The target is a putative transcription factor.

Target sequence: MKMRLKSPDYVRNQIALSGYSQNLFARHIGITSGYLSLILNQEVDPSPTIAKKISDGIGENIKDIFFALGGLKSETKEKVQLKGGERNEKAK

Starting minibinder: MDFEYGERLIRELRAAREDATLDRLFDQADPFLNQFLKIKNPEVRRVFRIVMVRFHEFMADKRSDELRDELLDAWEELLRVQRAVEAQ

In silico complex, binder last:
């Protein structure tokens, strides 16, 4: 199951208000800074475990920061297809 | 880009089994992979996203040989695609 970020700008602001750079925040919560960047750019939808790390790191409930993608097996995303993922990361 | 360094990280991660060694390698991998954040080439960007997802899957389950191999195979592909782009 994946989680979609509701507001990247809100999370960026909360990270800054906590006194962290994005890189330091990523280290603090135990993910790579590159992965945090992709999530904040909405290029990937993280697992619930990662979504919880981000939400906890800014002191927020996960339901206020992300919404769950699911209910239907809605997808056959690029996580499943190394070669077939063009659609989501799309070239610009 | 230092492809030899990236290839060494892949080899070390493929062989490493101890948590302390893996954690050190994850710390070394982070700045190397961050170089791809600015790369806009669509195929490179697509593979980079896959690598980053798989990196976190493996970090969360360091005992999984399957997740290790899935990560490192994608990382090899990332280097291959980037090298091809730079040769143009």
């Amino acid at each position: 199951m994946k989680m979609r970020l509701k507001s990247p700008d809100y999370v960026r602001n909360q990270i800054a208000l906590s006194g962290y750079s994005q890189n330091l925040f990523a280290r603090h919560i135990g993910i790579t800074s590159g992965y945090l960047s992709l999530i904040l750019n909405q290029e990937v939808d993280p697992s619930p475990t990662i979504a919880k790390k981000i939400s906890d790191g800014i002191g927020e409930n996960i339901k206020d920061i992300f919404f769950a993608l699911g209910g239907l097996k809605s997808e056959t995303k690029e996580k499943v297809q190394l070669k077939g993922g063009e659609r989501n990361e799309k070239a610009k | 880009m230092d492809f030899e360094y990236g290839e060494r990280l892949i080899r070390e991660l493929r062989a490493a089994r101890e948590d302390a060694t893996l954690d050190r390698l994850f710390d070394q991998a982070d700045p190397f992979l961050n170089q791809f954040l600015k790369i806009k080439n669509p195929e490179v960007r697509r593979v980079f996203r896959i690598v980053m997802v798989r990196f976190h899957e493996f970090m969360a389950d360091k005992r999984s040989d399957e997740l290790r191999d899935e990560l490192l195979d994608a990382w090899e592909e990332l280097l291959r695609v980037q090298r091809a782009v730079e040769a143009q």

All structures and outcomes here are computer predictions of binding, not measurements.

## Round 1

Problem: What do R45L and R49A do to the starting binder?

Solution: They are predicted to destabilize the complex greatly. Both arginines, on helix 3, form salt bridges with target Glu43, and Arg49 also lies against target Leu38 and Val44. The variant cannot be placed reliably, plausibly because this charge pairing is gone.

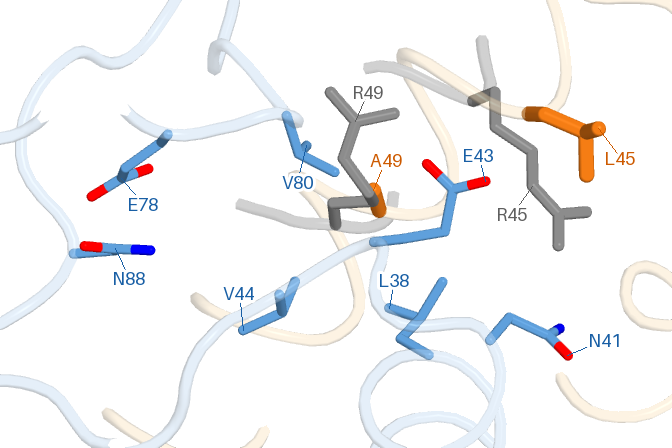
R45L and R49A, old side chains gray and new orange, with target residues including Leu38, Glu43 and Val44 in blue. Each close-up shows one of several predicted models, with close polar atoms joined by dashes; only those that persist from model to model count as bonds in the text.

## Round 2

Problem: How does the starting design respond to R46H and R49D?

Solution: The modelled interface deteriorates sharply, leaving no dependable binding mode. Binder Arg46 only grazes target Leu82, Gly84 and Gly85, so the likelier cause is Asp49, which would set a negative charge beside target Glu43.

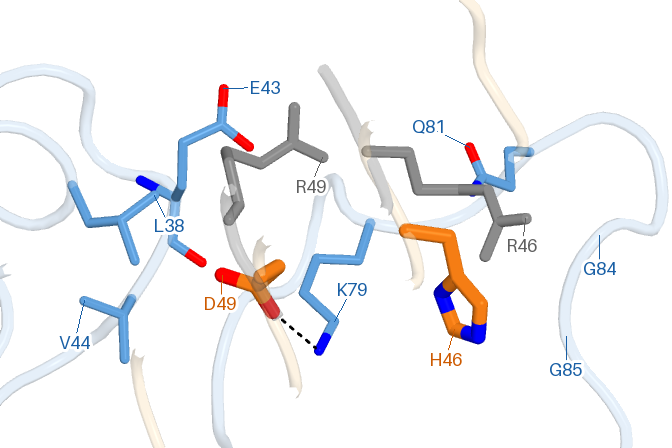
R46H and R49D near target Leu38, Glu43, Val44 and Gly84.

## Round 3

Problem: What follows from D30E in helix 2 and V53T in helix 3?

Solution: The modelled interface improves greatly, and this becomes the working design. Like Asp30, binder Glu30 rests on target Thr32, but the longer side chain hydrogen-bonds to the backbone of target Ser33. Binder Thr53 only brushes target Val44, where valine packs. Elsewhere, binder Arg46 gains a hydrogen bond to the target's Gln81 backbone, and binder Glu77 meets target Leu82. Neither mutation can be credited alone.

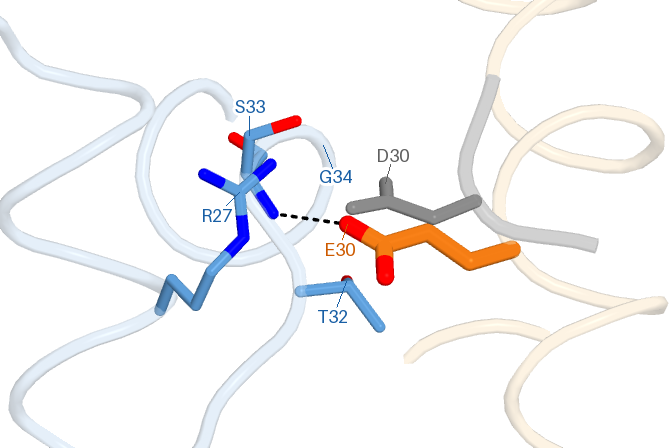
D30E beside target Arg27, Thr32, Ser33 and Gly34.

## Round 4

Problem: How do two aromatic mutations, E30Y and I50F, fare?

Solution: Strong destabilization is predicted, with no trustworthy pose. Binder Glu30 bonds to target Ser33 and binder Ile50 contacts target Val80; bulky rings may fit poorly at either site.

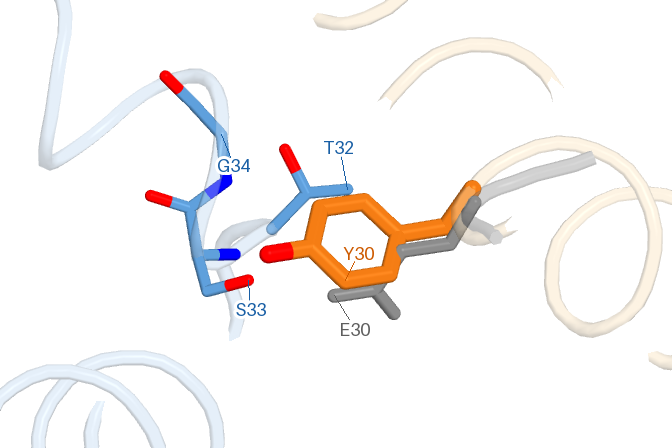
E30Y, overlaid on the earlier design's pose, with target Thr32, Ser33 and Gly34.

## Round 5

Problem: What is the effect of F48M with D73E?

Solution: The modelled interface deteriorates. Binder Met48 still contacts target Leu38, and Glu73 on helix 4 settles against target Leu82, which aspartate only skims. However, binder Ile50 loses target Val80. Flexible methionine may also cover Leu38 less well than a ring.

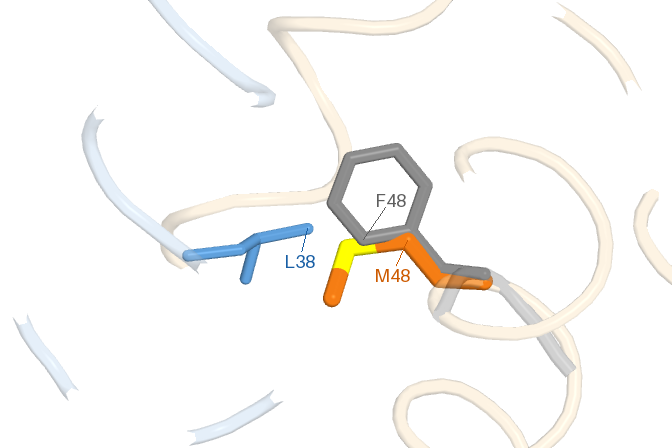
F48M next to target Leu38.

## Round 6

Problem: What happens when the binder's helix 3 takes E43L and R54Y?

Solution: The pair is predicted to destabilize the complex severely. Binder Glu43 lightly touches target Leu82 and Gly84, as binder Arg54 does target Val80; neither replacement holds a steady contact. The binder shifts, and its Arg46, Ile50 and Glu77 lose their contacts along target Val80 to Leu82, which may explain the decline.

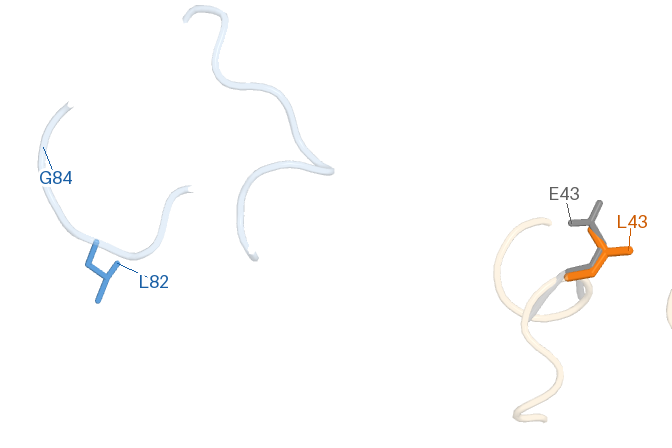
E43L with target Leu82 and Gly84.

## Round 7

Problem: How do M59Q and R80K affect the working design?

Solution: The modelled interface deteriorates badly, and the binder's placement becomes uncertain. Neither original residue contacts the target consistently, so the contacts do not explain this.

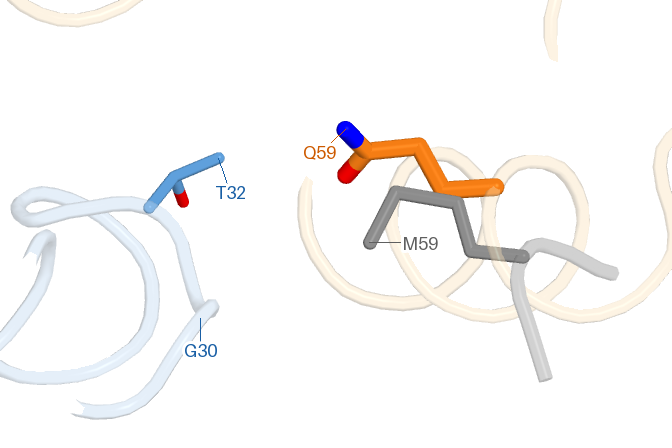
M59Q near target Gly30 and Thr32.

## Round 8

Problem: What does E30Y do when paired with R45F?

Solution: A large destabilization is predicted, and no reliable pose emerges. The mutations remove the glutamate that bonds to target Ser33 and an arginine that pairs with target Glu43. Either polar loss could be responsible.

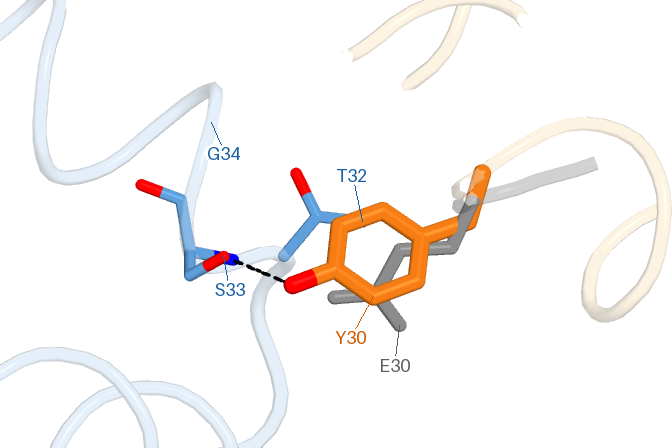
E30Y beside target Thr32, Ser33 and Gly34.

## Round 9

Problem: Helix 2 receives E30T and N34L. What results?

Solution: The modelled interface deteriorates steeply, without a convincing docked arrangement. Binder Glu30 and Asn34 both hydrogen-bond to target Ser33. Threonine may be too short to do so, and leucine's side chain cannot.

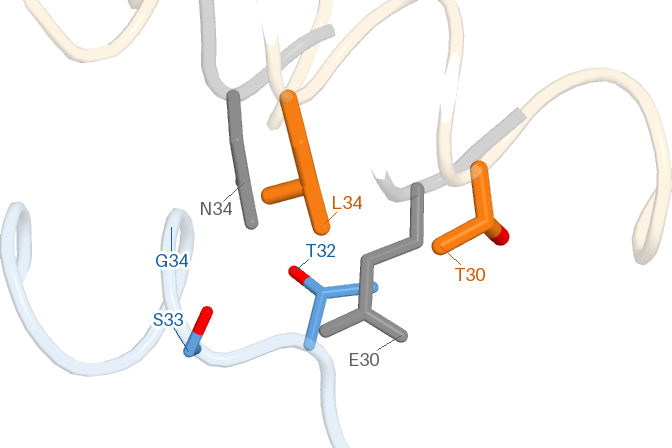
E30T and N34L with target Thr32, Ser33 and Gly34.

## Round 10

Problem: What comes of combining L37I and R46N?

Solution: They are predicted to destabilize the complex markedly. The pose shifts, with binder Ile37 against target Ser33 and Gly34, whereas leucine covers Gly34 and Leu38. Binder Asn46, perhaps too short, loses the bond to target Gln81. Packing on target Val80 and Leu82 also goes, and new contacts from binder Arg49 and Met52 apparently cannot compensate.

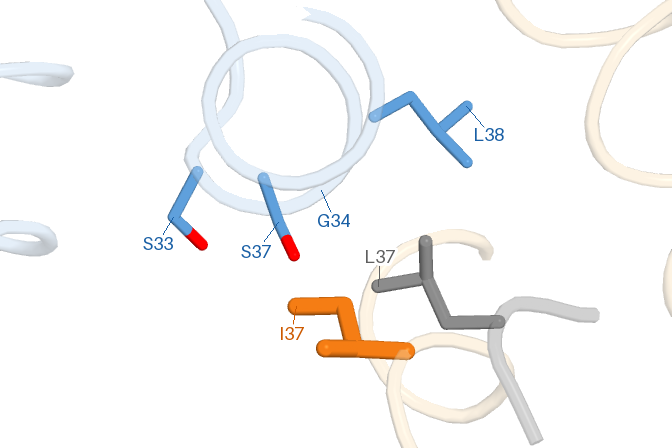
L37I among target Ser33, Gly34, Ser37 and Leu38.

## Round 11

Problem: How do N34L and I50F behave together?

Solution: The modelled interface deteriorates greatly, and the binder finds no assured position. Leucine gives up the hydrogen bond to target Ser33, while phenylalanine may crowd target Val80. Neither is tested alone, so their shares are unclear.

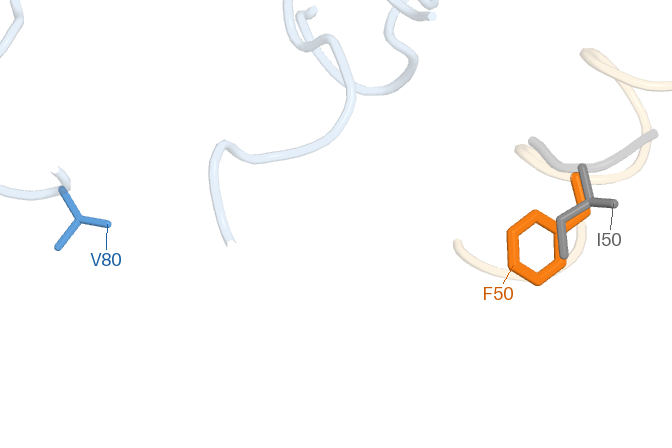
I50F beside target Val80.

## Round 12

Problem: What do H56Y and M59T change?

Solution: The prediction is a major destabilization, with no credible pose. Binder His56 nestles against target Ile31, Thr32 and Tyr35 and bonds to the Thr32 backbone, a spot where tyrosine may be too large. Binder Met59 lacks a steady contact, but its mutation could also contribute.

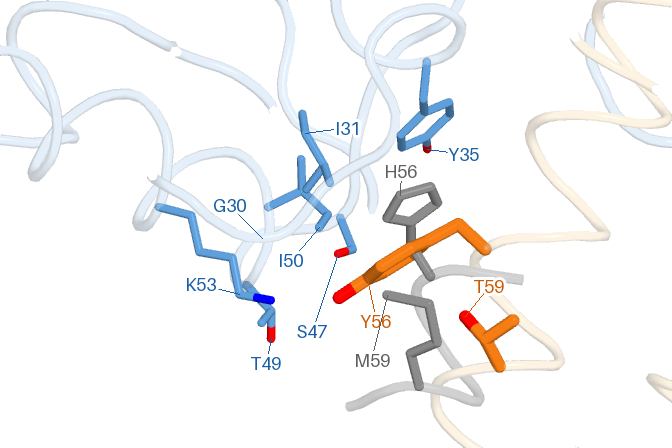
H56Y and M59T near target Gly30, Ile31, Tyr35 and Ile50.

## Round 13

Problem: Where do R49F and E57G lead?

Solution: The modelled interface deteriorates sharply. Binder Phe49 touches target Leu38, Glu43 and Val44 but cannot form arginine's salt bridge. Gly57 removes another, to target Lys2, and may loosen helix 3. Contacts with target Val80 and Gln81 disappear too.

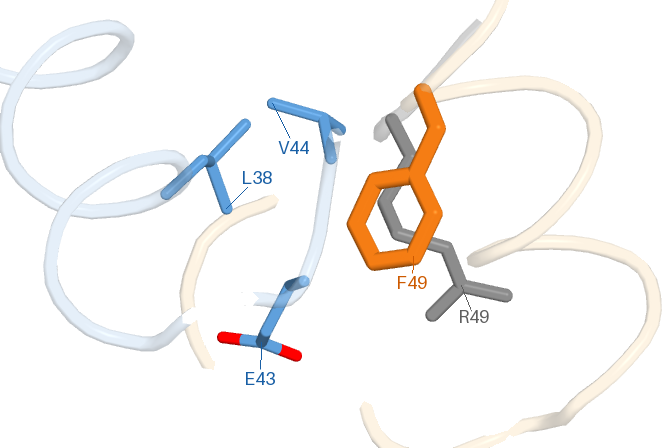
R49F against target Leu38, Glu43 and Val44.

## Round 14

Problem: What is expected from L37A with R49K?

Solution: These are predicted to destabilize the complex strongly. Binder Ala37 scarcely reaches target Gly34 and leaves Leu38. Binder Lys49 keeps its charge and packs against target Glu43, yet forms no salt bridge, suggesting that arginine's geometry matters. Binder Met52 gains target Thr32, but binder Glu30 loses its backbone bond to target Ser33.

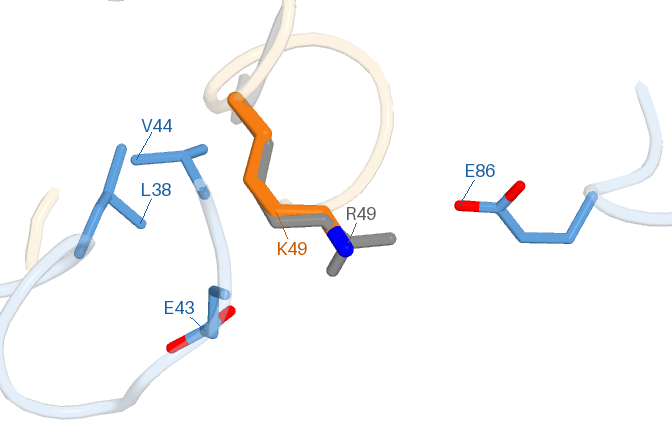
R49K with target Leu38, Glu43, Val44 and Glu86.

## Round 15

Problem: How does the working design take Y5R and H56E?

Solution: The modelled interface improves, and both mutations are kept. Binder Glu56 retains histidine's hydrogen bond to the target's Thr32 backbone and adds one to its hydroxyl. Binder Met59 now meets Thr32 too, while binder Met52 leaves target Tyr35. Position 5, on helix 1, has no steady target contact either way, so the added bond is a plausible but unproven cause.

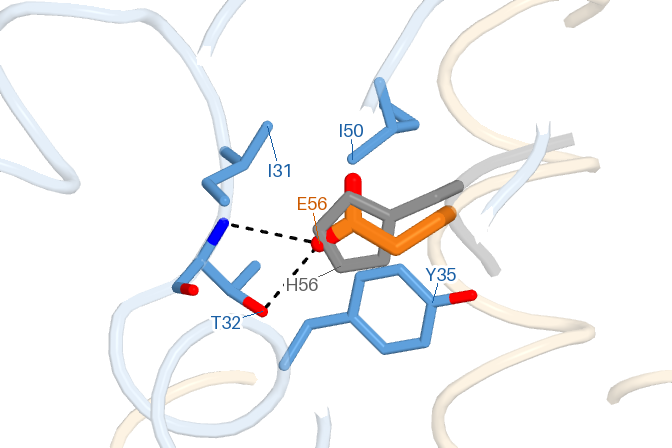
H56E among target Ile31, Thr32, Tyr35 and Ile50.

## Round 16

Problem: What happens with M59R and L71F?

Solution: They are predicted to stabilize the complex and join the working design. Binder Arg59 lies against target Thr32 as methionine does, and neither residue at binder position 71 steadily contacts the target. Binder Arg46 gains a hydrogen bond to the target's Leu82 backbone, and binder Glu77 reaches target Lys83, so the benefit may be indirect.

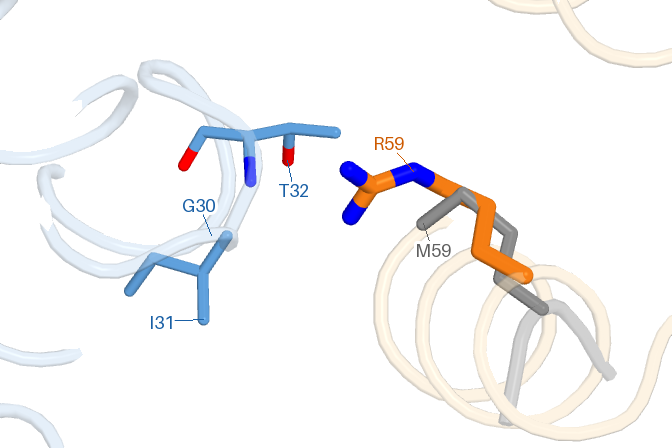
M59R near target Gly30, Ile31 and Thr32.

## What the target wants

The best design carries Y5R, D30E, V53T, H56E, M59R and L71F, and its confidently modelled interface is greatly improved over the start.

Final sequence: MDFERGERLIRELRAAREDATLDRLFDQAEPFLNQFLKIKNPEVRRVFRIVMTRFEEFRADKRSDELRDEFLDAWEELLRVQRAVEAQ

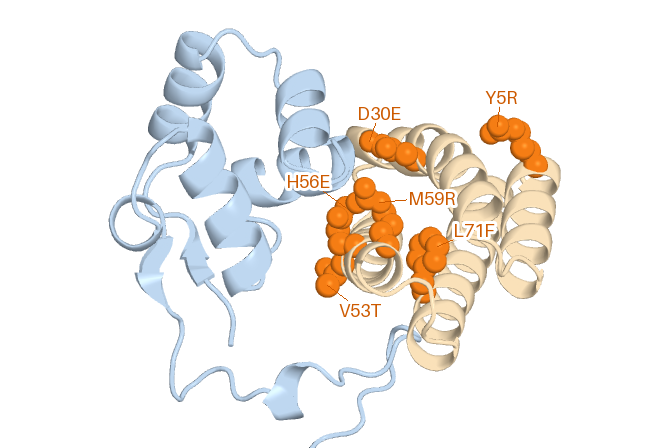
The final complex, target pale blue and binder pale orange, with side chains that differ from the start as orange spheres.

The predictions favor hydrogen-bonding side chains around target Thr32 to Gly34: glutamate at binder positions 30 and 56, and asparagine at 34. They favor arginines at 45 and 49 opposite target Glu43, and hydrophobic binder residues Leu37, Phe48 and Met52 over target Leu38. Binder Phe55 and Arg59 cover target Thr32, while binder Arg46, Ile50, Ala74 and Glu77 hold the segment around target Leu82.

They disfavor variants that replace the interface arginines, put larger rings at binder positions 30, 50 or 56, make position 34 hydrophobic, or reshape Leu37. Because the mutations come in pairs, these preferences are inferences, and even residues with little target contact cannot be assumed free to change.